Fitting an antibody to a heavy-metal-associated domain

This site mixes positive and negative charges with small polar groups and patches of hydrocarbon. A binder has to cover the nonpolar parts while offering partners to the polar groups it takes away from water. The target is a heavy-metal-associated domain-containing protein from Cyanophyceae, and the binder is an antibody Fv with a heavy and a light chain.

Target sequence: MMNILQITVDGMSCRGCASKVEAIALDISGVIDCVVNFDKKHAVVRYNAETTTVERIQQTLQTAGYGVQLMVDA

Starting design: VH: EVQLQQSGVELVRAGSSVKMSCKASGYTFTSYDMNWVKQRPGQGLEWIGYNDLILDETTYNEKFKGKTTLTVDKSSNTAYMQLRSLTSEDSAVYFCARELRKGDEYSLDYWGQGTTLTVSS VL: DIQMTQIPSSLSASLGDRVSISCRASQDISNYLNWYQQKPDGTIKLLIYFASKLQSGVPSRFSGSGSGTDYSLTISNLEQEDIATYFCQQFRLTPLTFGGGTKLEIK

The predicted pose of the binder on its target:
């Protein structure tokens, strides 16, 4: 079962930080894909809901030092 | 082979609008961002903005907000730029350019041939 | 906005020469710096990305160097086909900005 998470990511200081956020998310067991746009602070994460949770993804990124807010109408 | 084929020369009257195109081939169109760049005669290059084709988002250089609209048609692998309320300051060559991203290394690795716009008063 | 200052604005050199073009950013751009070549017919291609990496298909006589705010493009053993205008461009932050260009001529 694959779900899609859309979030706002704060704390990226330049365009290179987008790839760091993507790499962190992809290291989470159960995350299939992550795409980040730096200029819009927008990330889309595809994940297996049987393997991981929104809370784990959010907490992992927060622990790495990024602000994370869920996009409610996505 | 990657190719960006831009629409032909435009000669238009001041105050009107123009829409030019950039047709991509030889790669997966929706996997790369598409940028637009302006070059006035005898002057340097100005970045206009880009479409993020994965997330369907558009970012503009503030100088061109209100002047330009950047759109894409994914079914035809074509990017469009519309310029409105044309003045002589808009007379330029306009390029589309594909954005390559290798991790955190960004570049404009393929460019269209340019579309020349001349605005007559 | 990050301003890019490119010098010289024009350059005249002989076949076989070695030339260098300077590009300075108004703030640190952390090697997010590309070099482009615009031929006299107006066509543009990427030469160097990430300050020093050579784009596929570009002759090895082109090289890039620098860090922080100061960067340069070096062309060794100039050939007739190198007649062009060269632009640096930062990719660290939007708006993306270009240097003013260097027009290279062969005397």
């Amino acid at each position: 079962m694959m779900n899609i998470l859309q979030i706002t990511v704060d704390g990226m200081s330049c365009r290179g930080c987008a790839s760091k956020v993507e790499a962190i998310a992809l290291d989470i067991s159960g995350v299939i894909d992550c795409v980040v746009n730096f200029d819009k602070k927008h990330a889309v994460v595809r994940y297996n809901a049987e393997t991981t949770t929104v809370e784990r993804i959010q907490q992992t990124l927060q622990t790495a030092g990024y602000g994370v807010q869920l996009m409610v109408d996505a | 082979e990657v190719q960006l084929q831009q629409s032909g020369v435009e000669l238009v009257r001041a105050g009107s609008s123009v829409k030019m195109s950039c047709k991509a081939s030889g790669y997966t169109f929706t996997s790369y961002d598409m940028n637009w760049v302006k070059q006035r005669p005898g002057q340097g290059l100005e970045w206009i903005g880009y479409n993020d084709l994965i997330l369907d988002e558009t970012t503009y250089n503030e100088k061109f907000k209100g002047k330009t609209t950047l759109t894409v048609d994914k079914s035809s692998n074509t990017a469009y730029m519309q310029l409105r309320s044309l003045t002589s300051e808009d007379s330029a060559v306009y390029f589309c350019a594909r954005e390559l991203r290798k991790g955190d290394e960004y570049s404009l690795d393929y460019w269209g041939q340019g579309t020349t716009l001349t605005v007559s008063s | 906005d990050i301003q890019m200052t490119q010098i010289p604005s024009s350059l005249s050199a002989s076949l076989g020469d070695r030339v260098s073009i300077s590009c300075r950013a108004s703030q640190d751009i952390s090697n997010y710096l590309n070099w482009y070549q615009q031929k006299p017919d107006g066509t543009i291609k990427l030469l160097i990305y990430f300050a020093s990496k050579l784009q596929s298909g570009v002759p090895s006589r082109f090289s890039g160097s620098g860090s922080g705010t100061d960067y340069s493009l070096t062309i060794s053993n100039l050939e007739q086909e190198d007649i062009a205008t060269y632009f640096c461009q930062q990719f660290r932050l939007t708006p993306l900005t270009f240097g003013g260009g260097t027009k290279l001529e062969i005397k």

Residues are numbered sequentially along each chain, not by an antibody scheme. The target presents R15, G16, S19, K20, E22 and F38 to K40 on helices, V35 to N37, H42 and V44 on strands, and C14 in a loop. All complexes here are computer models, and the binding outcomes are predictions drawn from them. Each step is compared with the parent sequence, the best design up to that point. Mutations come in pairs, so an outcome belongs to the pair.

1. Heavy Y50->L with heavy R101->K is predicted to weaken binding greatly. In the parent, heavy Y50 hydrogen-bonds to target N37 and D39, while heavy R101 lies against target S19 and forms a salt bridge with E22. Leucine has no hydroxyl, and lysine keeps the charge with less reach. The variant cannot be placed reliably on the target, so these losses are inferred from chemistry. The parent stays.

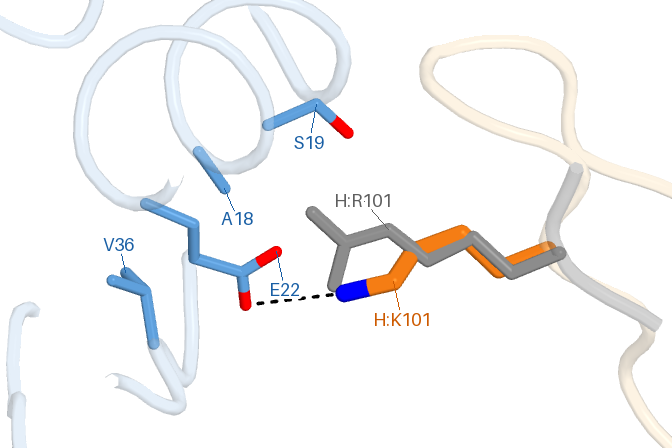
Heavy R101->K near target S19 and E22, with the old side chain gray, the new one orange and target residues blue. In every panel, a dashed line is a polar contact in that particular model; the discussion ignores those that don't recur across predictions.

2. Heavy Y50->R and heavy T59->H give a much poorer predicted binder, and are dropped. Both original residues rest against target D39. Arginine could in principle pair with that carboxylate, but it replaces a rigid ring with a flexible chain, and histidine adds bulk close by. No dependable complex emerges to show which matters.

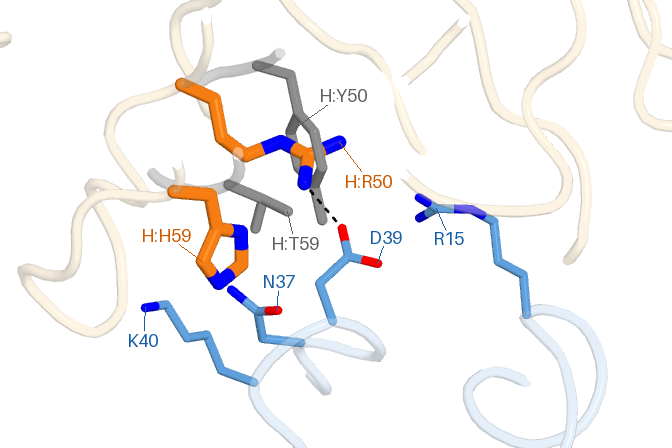
Heavy Y50->R and T59->H with target R15, N37, D39 and K40.

3. Predicted binding weakens with heavy E57->D and light L93->I, so the parent stands. Heavy E57 lies along target K40 and H42 and hydrogen-bonds to the histidine, while light L93 touches target F38. The variant's placement is uncertain, but a shorter acid may fall short of its partners, and isoleucine's earlier branch may fit the phenyl ring less well.

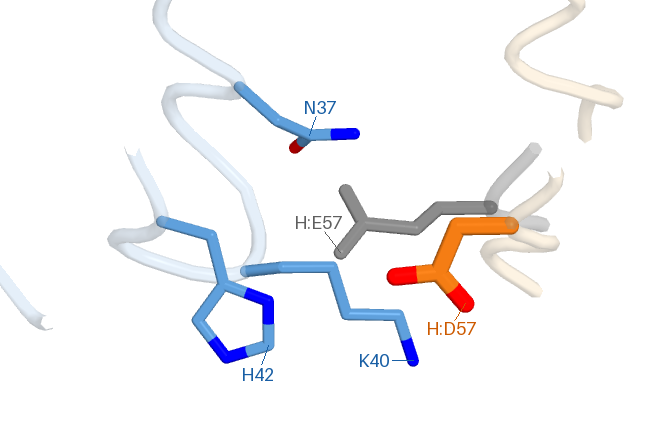
Heavy E57->D beside target N37, K40 and H42.

4. Combining heavy Y50->H with heavy E57->D makes a far poorer predicted binder, which is set aside. Histidine can form hydrogen bonds, but it may not reach target N37 and D39 as tyrosine does. The aspartate also shortens the side chain facing target H42. Neither explanation can be checked, because the modeled binding position is unreliable.

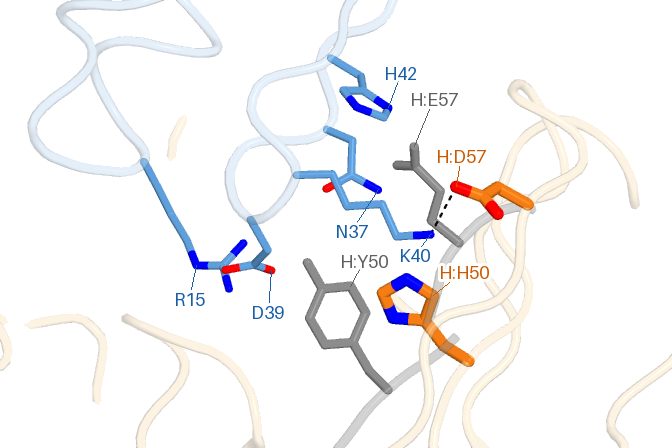
Heavy E57->D and Y50->H with target N37, D39, K40 and H42.

5. Heavy T59->R plus heavy R101->H is expected to weaken binding sharply, leaving the parent unchanged. A long arginine replaces the compact threonine against target D39. At heavy 101, histidine is short and mostly neutral, so it is unlikely to preserve the salt bridge to target E22. The model offers no trustworthy new contacts.

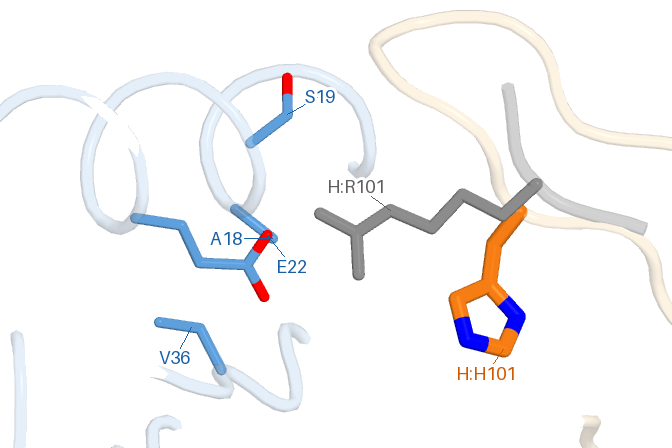
Heavy R101->H, laid onto the parent's pose, near target S19 and E22.

6. Heavy K102->R and heavy D104->L are predicted to strengthen binding. Heavy 102 has no consistent target contact in either form. Heavy D104 touches target G16, and leucine keeps that contact while extending to K20. A nonpolar group plausibly suits the glycine and the lysine's hydrocarbon stem, and costs less to remove from water. Elsewhere, light T94 and L96 come against target R15 as light F91 leaves it, and heavy R101 loses its packing with target S19. Both mutations enter the parent sequence.

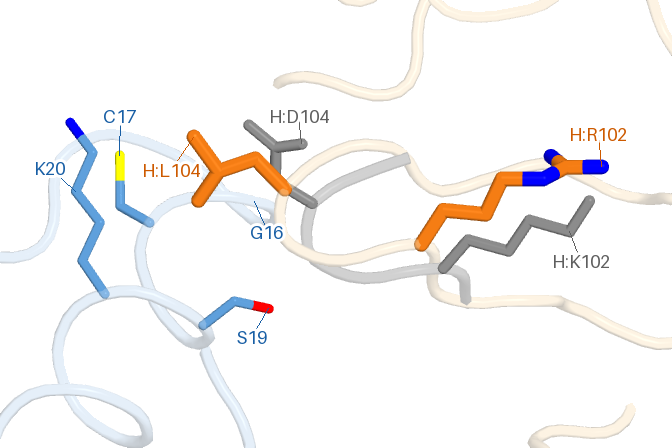
Heavy D104->L and K102->R near target G16, S19 and K20.

7. With heavy Y50->F and light L96->Y, predicted binding falls steeply, and neither is kept. Phenylalanine retains the ring but lacks the hydroxyl needed for the hydrogen bonds to target N37 and D39. Tyrosine at light 96 may also crowd target R15, which the leucine touches. With no credible complex, the hydroxyl is only one candidate cause.

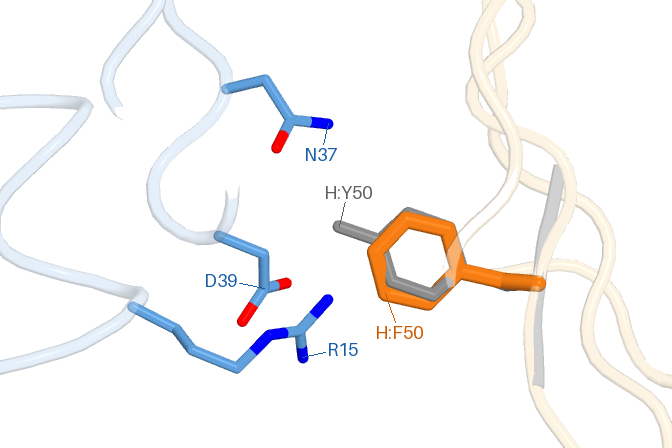
Heavy Y50->F, overlaid on the parent's pose, with target R15, N37 and D39.

8. Heavy R101->L together with heavy Y106->F yields a much poorer predicted binder. In this parent, heavy R101 hydrogen-bonds to the backbone of target V36. Heavy Y106 bonds to the backbone of target R15 and covers R15 and G16. The variant's position is unresolved, but both replacements remove side-chain donors, which could leave target backbone groups without partners. The pair is discarded.

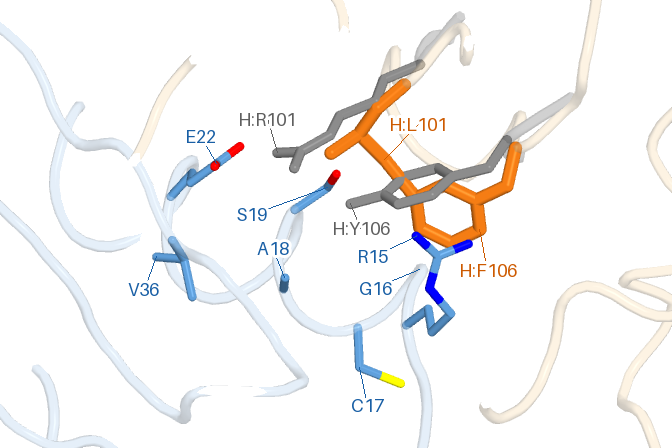
Heavy Y106->F and R101->L, placed on the parent's pose, with target R15, G16 and V36.

9. Heavy E99->P and heavy Y106->D are predicted to weaken binding severely and go no further. Proline cannot make the salt bridge from heavy E99 to target R15, and it constrains the loop backbone. Aspartate offers R15 an opposite charge but gives up the broad ring that covers it. The model settles on no clear arrangement.

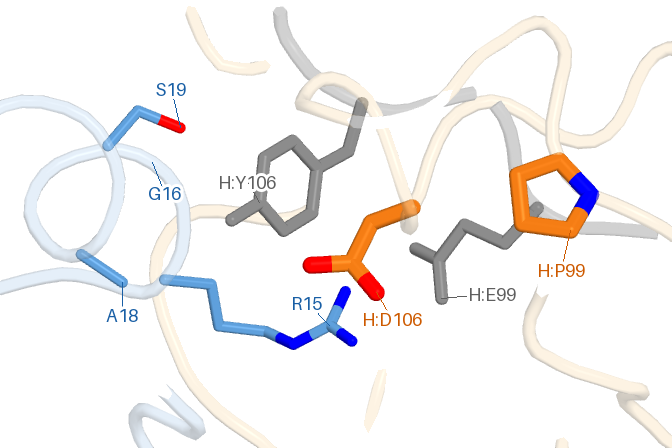
Heavy Y106->D and E99->P, set on the parent's pose, near target R15 and G16.

10. The variant with heavy R101->E and heavy L104->P is a far poorer predicted binder, so the parent holds. Glutamate cannot donate the hydrogen bond to the target V36 backbone, and it brings negative charge near target E22. Proline may bend the loop and lose leucine's contact with target G16 and K20. These are inferences, as the complex is poorly defined.

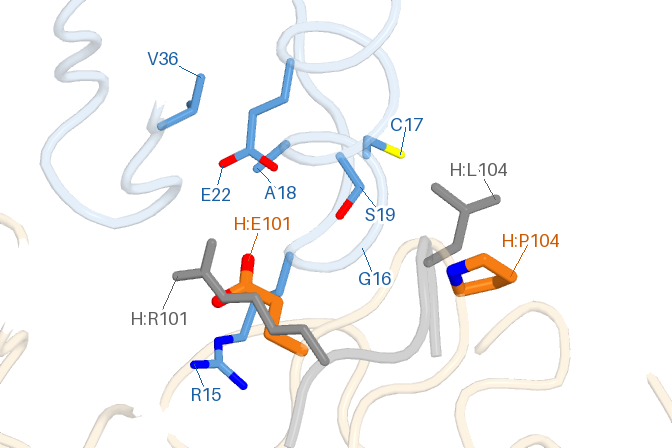
Heavy R101->E and L104->P, laid onto the parent's pose, with target G16, E22 and V36.

11. Heavy L104->Q with light T94->R is expected to weaken binding by a wide margin and is not retained. Glutamine puts a polar amide where leucine meets target G16 and K20. Light T94 touches target R15 and hydrogen-bonds to D39, so an arginine there could attract one while repelling or crowding the other. No reliable binding geometry is found.

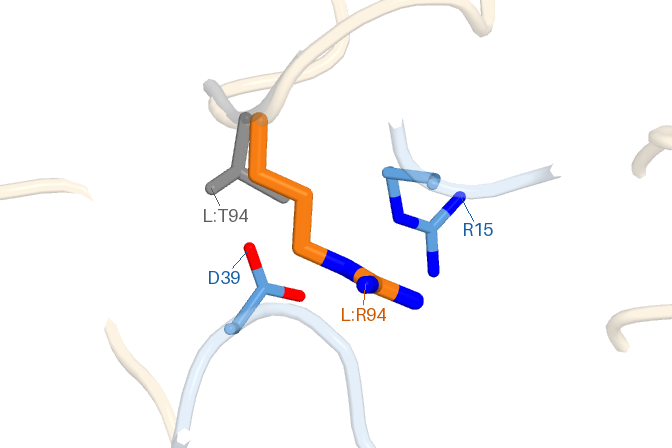
Light T94->R, overlaid on the parent's pose, with target R15 and D39.

12. Light R92->K and light T94->S make a better predicted binder. The lysine keeps the backbone-to-backbone hydrogen bond with target R15 and lies against C14. Serine gives up threonine's packing but hydrogen-bonds to target R15 as well as D39, perhaps because its hydroxyl turns more freely without the methyl group. Heavy Y106 also gains a hydrogen bond to target S19, and light F91 returns to R15. Both mutations are carried forward.

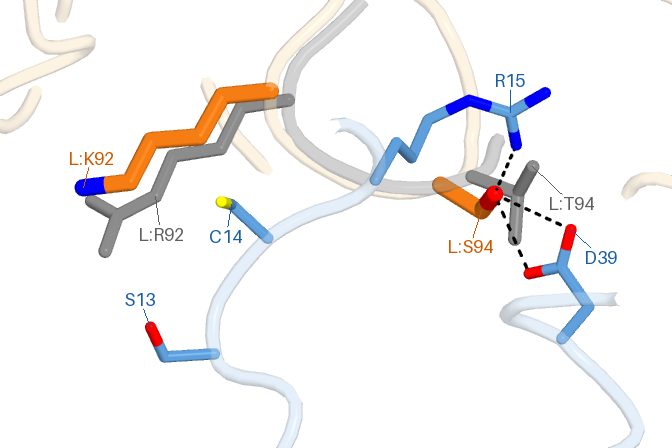
Light R92->K and T94->S with target C14, R15 and D39.

13. Replacing two tyrosines, heavy Y50->H and heavy Y106->M, is predicted to weaken binding greatly. Histidine again alters the link to target N37 and D39. Methionine could cover some of target R15 and G16, but is a poor substitute for the hydroxyl that bonds to S19 and the R15 backbone. The variant has no convincing placement, and the parent remains.

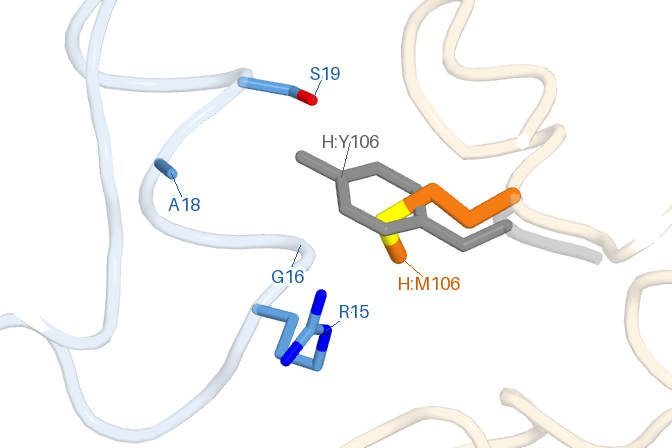
Heavy Y106->M near target R15, G16 and S19.

14. A much poorer predicted binder results from heavy L55->Y and light Y32->I, and both are abandoned. Heavy L55 nestles against target V35, N37 and V44, where a tyrosine may be too large. Light Y32 covers target C14 and G16, and isoleucine lacks its flat face. The modeled complex is too uncertain to tell these effects apart.

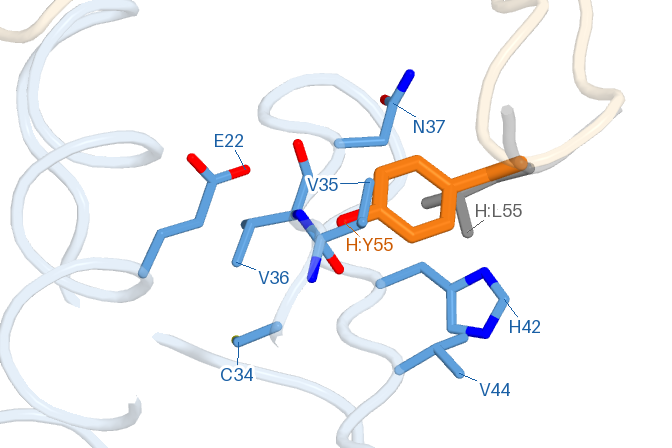
Heavy L55->Y, placed on the parent's pose, with target V35, N37 and V44.

15. Heavy E57->L and heavy E99->T are predicted to strengthen binding. Leucine loses the hydrogen bond to target H42 but still lies against K40 and H42, and now reaches N37, suggesting that shape matters more here than charge. Threonine gives up the salt bridge to target R15 and makes no lasting contact. Light L96 also leaves R15, but light F91 gains a hydrogen bond to it through its own backbone, and light Y32 gains one to the target G16 backbone. These may offset the lost ion pair. Both mutations join the parent sequence.

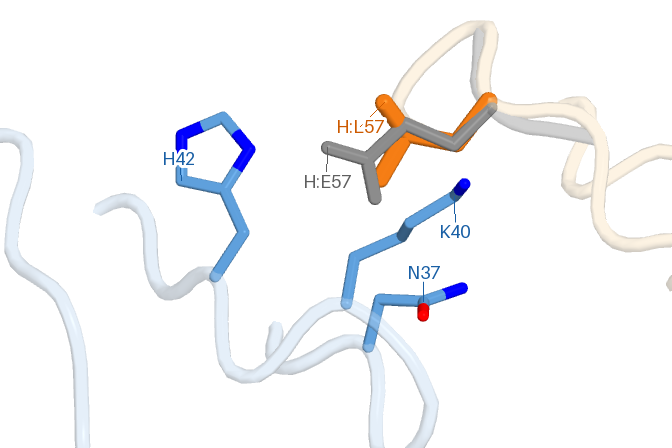
Heavy E57->L beside target N37, K40 and H42.

16. Predicted binding weakens with heavy T99->E and heavy G103->T, and the parent is kept. Glutamate restores the salt bridge to target R15, and light L96 returns there. However, the backbone of heavy G103 hydrogen-bonds to target S19, which threonine only grazes, possibly because the loop needs glycine's flexibility. Heavy R101 trades its bond with target S19 for one to the V36 backbone, and the hydrogen bonds just gained by light Y32 and F91 disappear. Recovering an ion pair does not guarantee a better prediction.

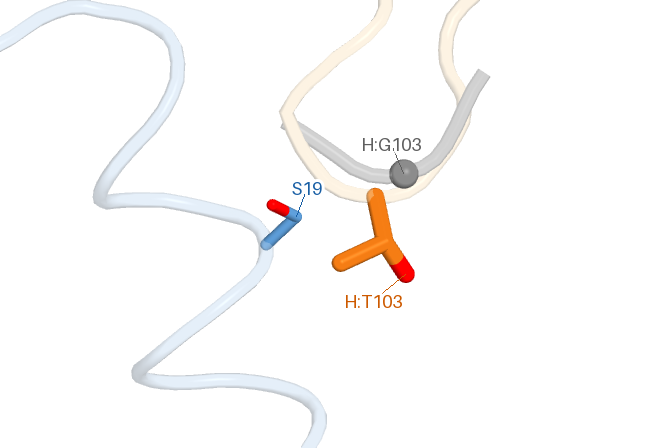
Heavy G103->T next to target S19.

17. Heavy S31->N with heavy L55->F gives a far poorer predicted binder and is not adopted. Heavy 31 has no regular target contact before or after. Phenylalanine keeps leucine's contacts with target V35, N37 and V44 and adds V36 and H42, but heavy Y50 loses its hydrogen bond to N37. The larger ring may disturb that neighboring polar fit, an idea also consistent with the tyrosine in step 14.

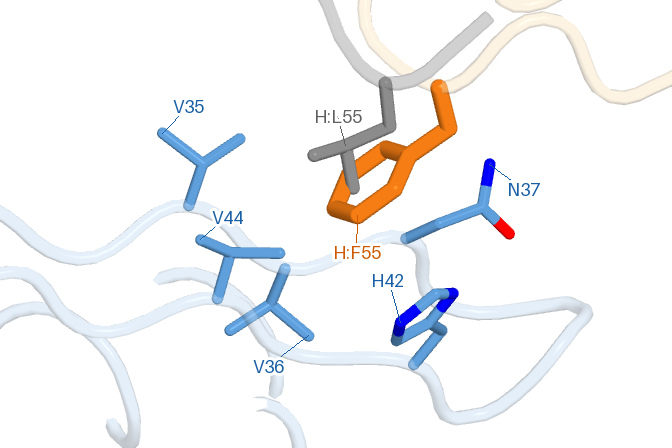
Heavy L55->F with target V35, V36, N37, H42 and V44.

The best design comes from step 15 and carries heavy E57->L, E99->T, K102->R and D104->L with light R92->K and T94->S. It is a far better predicted binder than the starting design, although its modeled interface is only moderately confident.

Final design: VH: EVQLQQSGVELVRAGSSVKMSCKASGYTFTSYDMNWVKQRPGQGLEWIGYNDLILDLTTYNEKFKGKTTLTVDKSSNTAYMQLRSLTSEDSAVYFCARTLRRGLEYSLDYWGQGTTLTVSS VL: DIQMTQIPSSLSASLGDRVSISCRASQDISNYLNWYQQKPDGTIKLLIYFASKLQSGVPSRFSGSGSGTDYSLTISNLEQEDIATYFCQQFKLSPLTFGGGTKLEIK

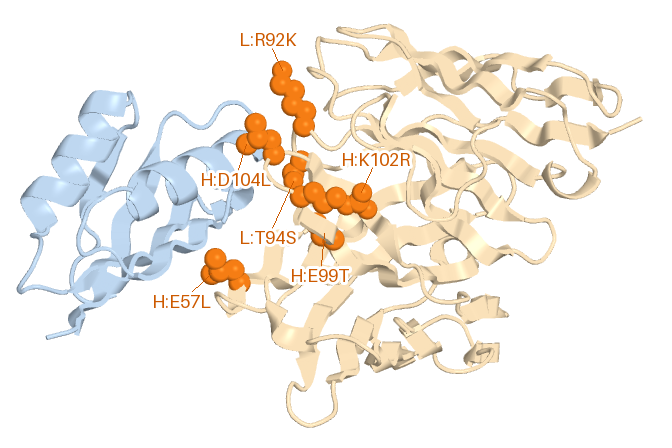
The whole final complex, with the target pale blue, the binder pale orange and side chains that differ from the start as orange spheres.

The predictions favor a binder that gives target N37 and D39 well-placed hydrogen-bond partners, through heavy Y50, heavy D52 and a small hydroxyl at light 94. Along the helix running from target R15 to E22, they favor tyrosines at heavy 106 and light 32, arginine at heavy 101, and backbone hydrogen bonds from heavy G103 and light F91 and K92. Leucine suits the surfaces beside these bonds: heavy 55 against target V35 and V44, heavy 57 against K40 and H42, heavy 104 against G16 and K20, and light 93 against F38.

With the caveat that no mutation is tested alone, the predictions argue against replacing heavy Y50, R101 or Y106, putting an aromatic ring at heavy 55, or enlarging heavy G103. They also give little support to adding a charge simply because the target has an opposite one nearby. Target R15 appears well served by neutral hydrogen bonds and aromatic cover, without a salt bridge.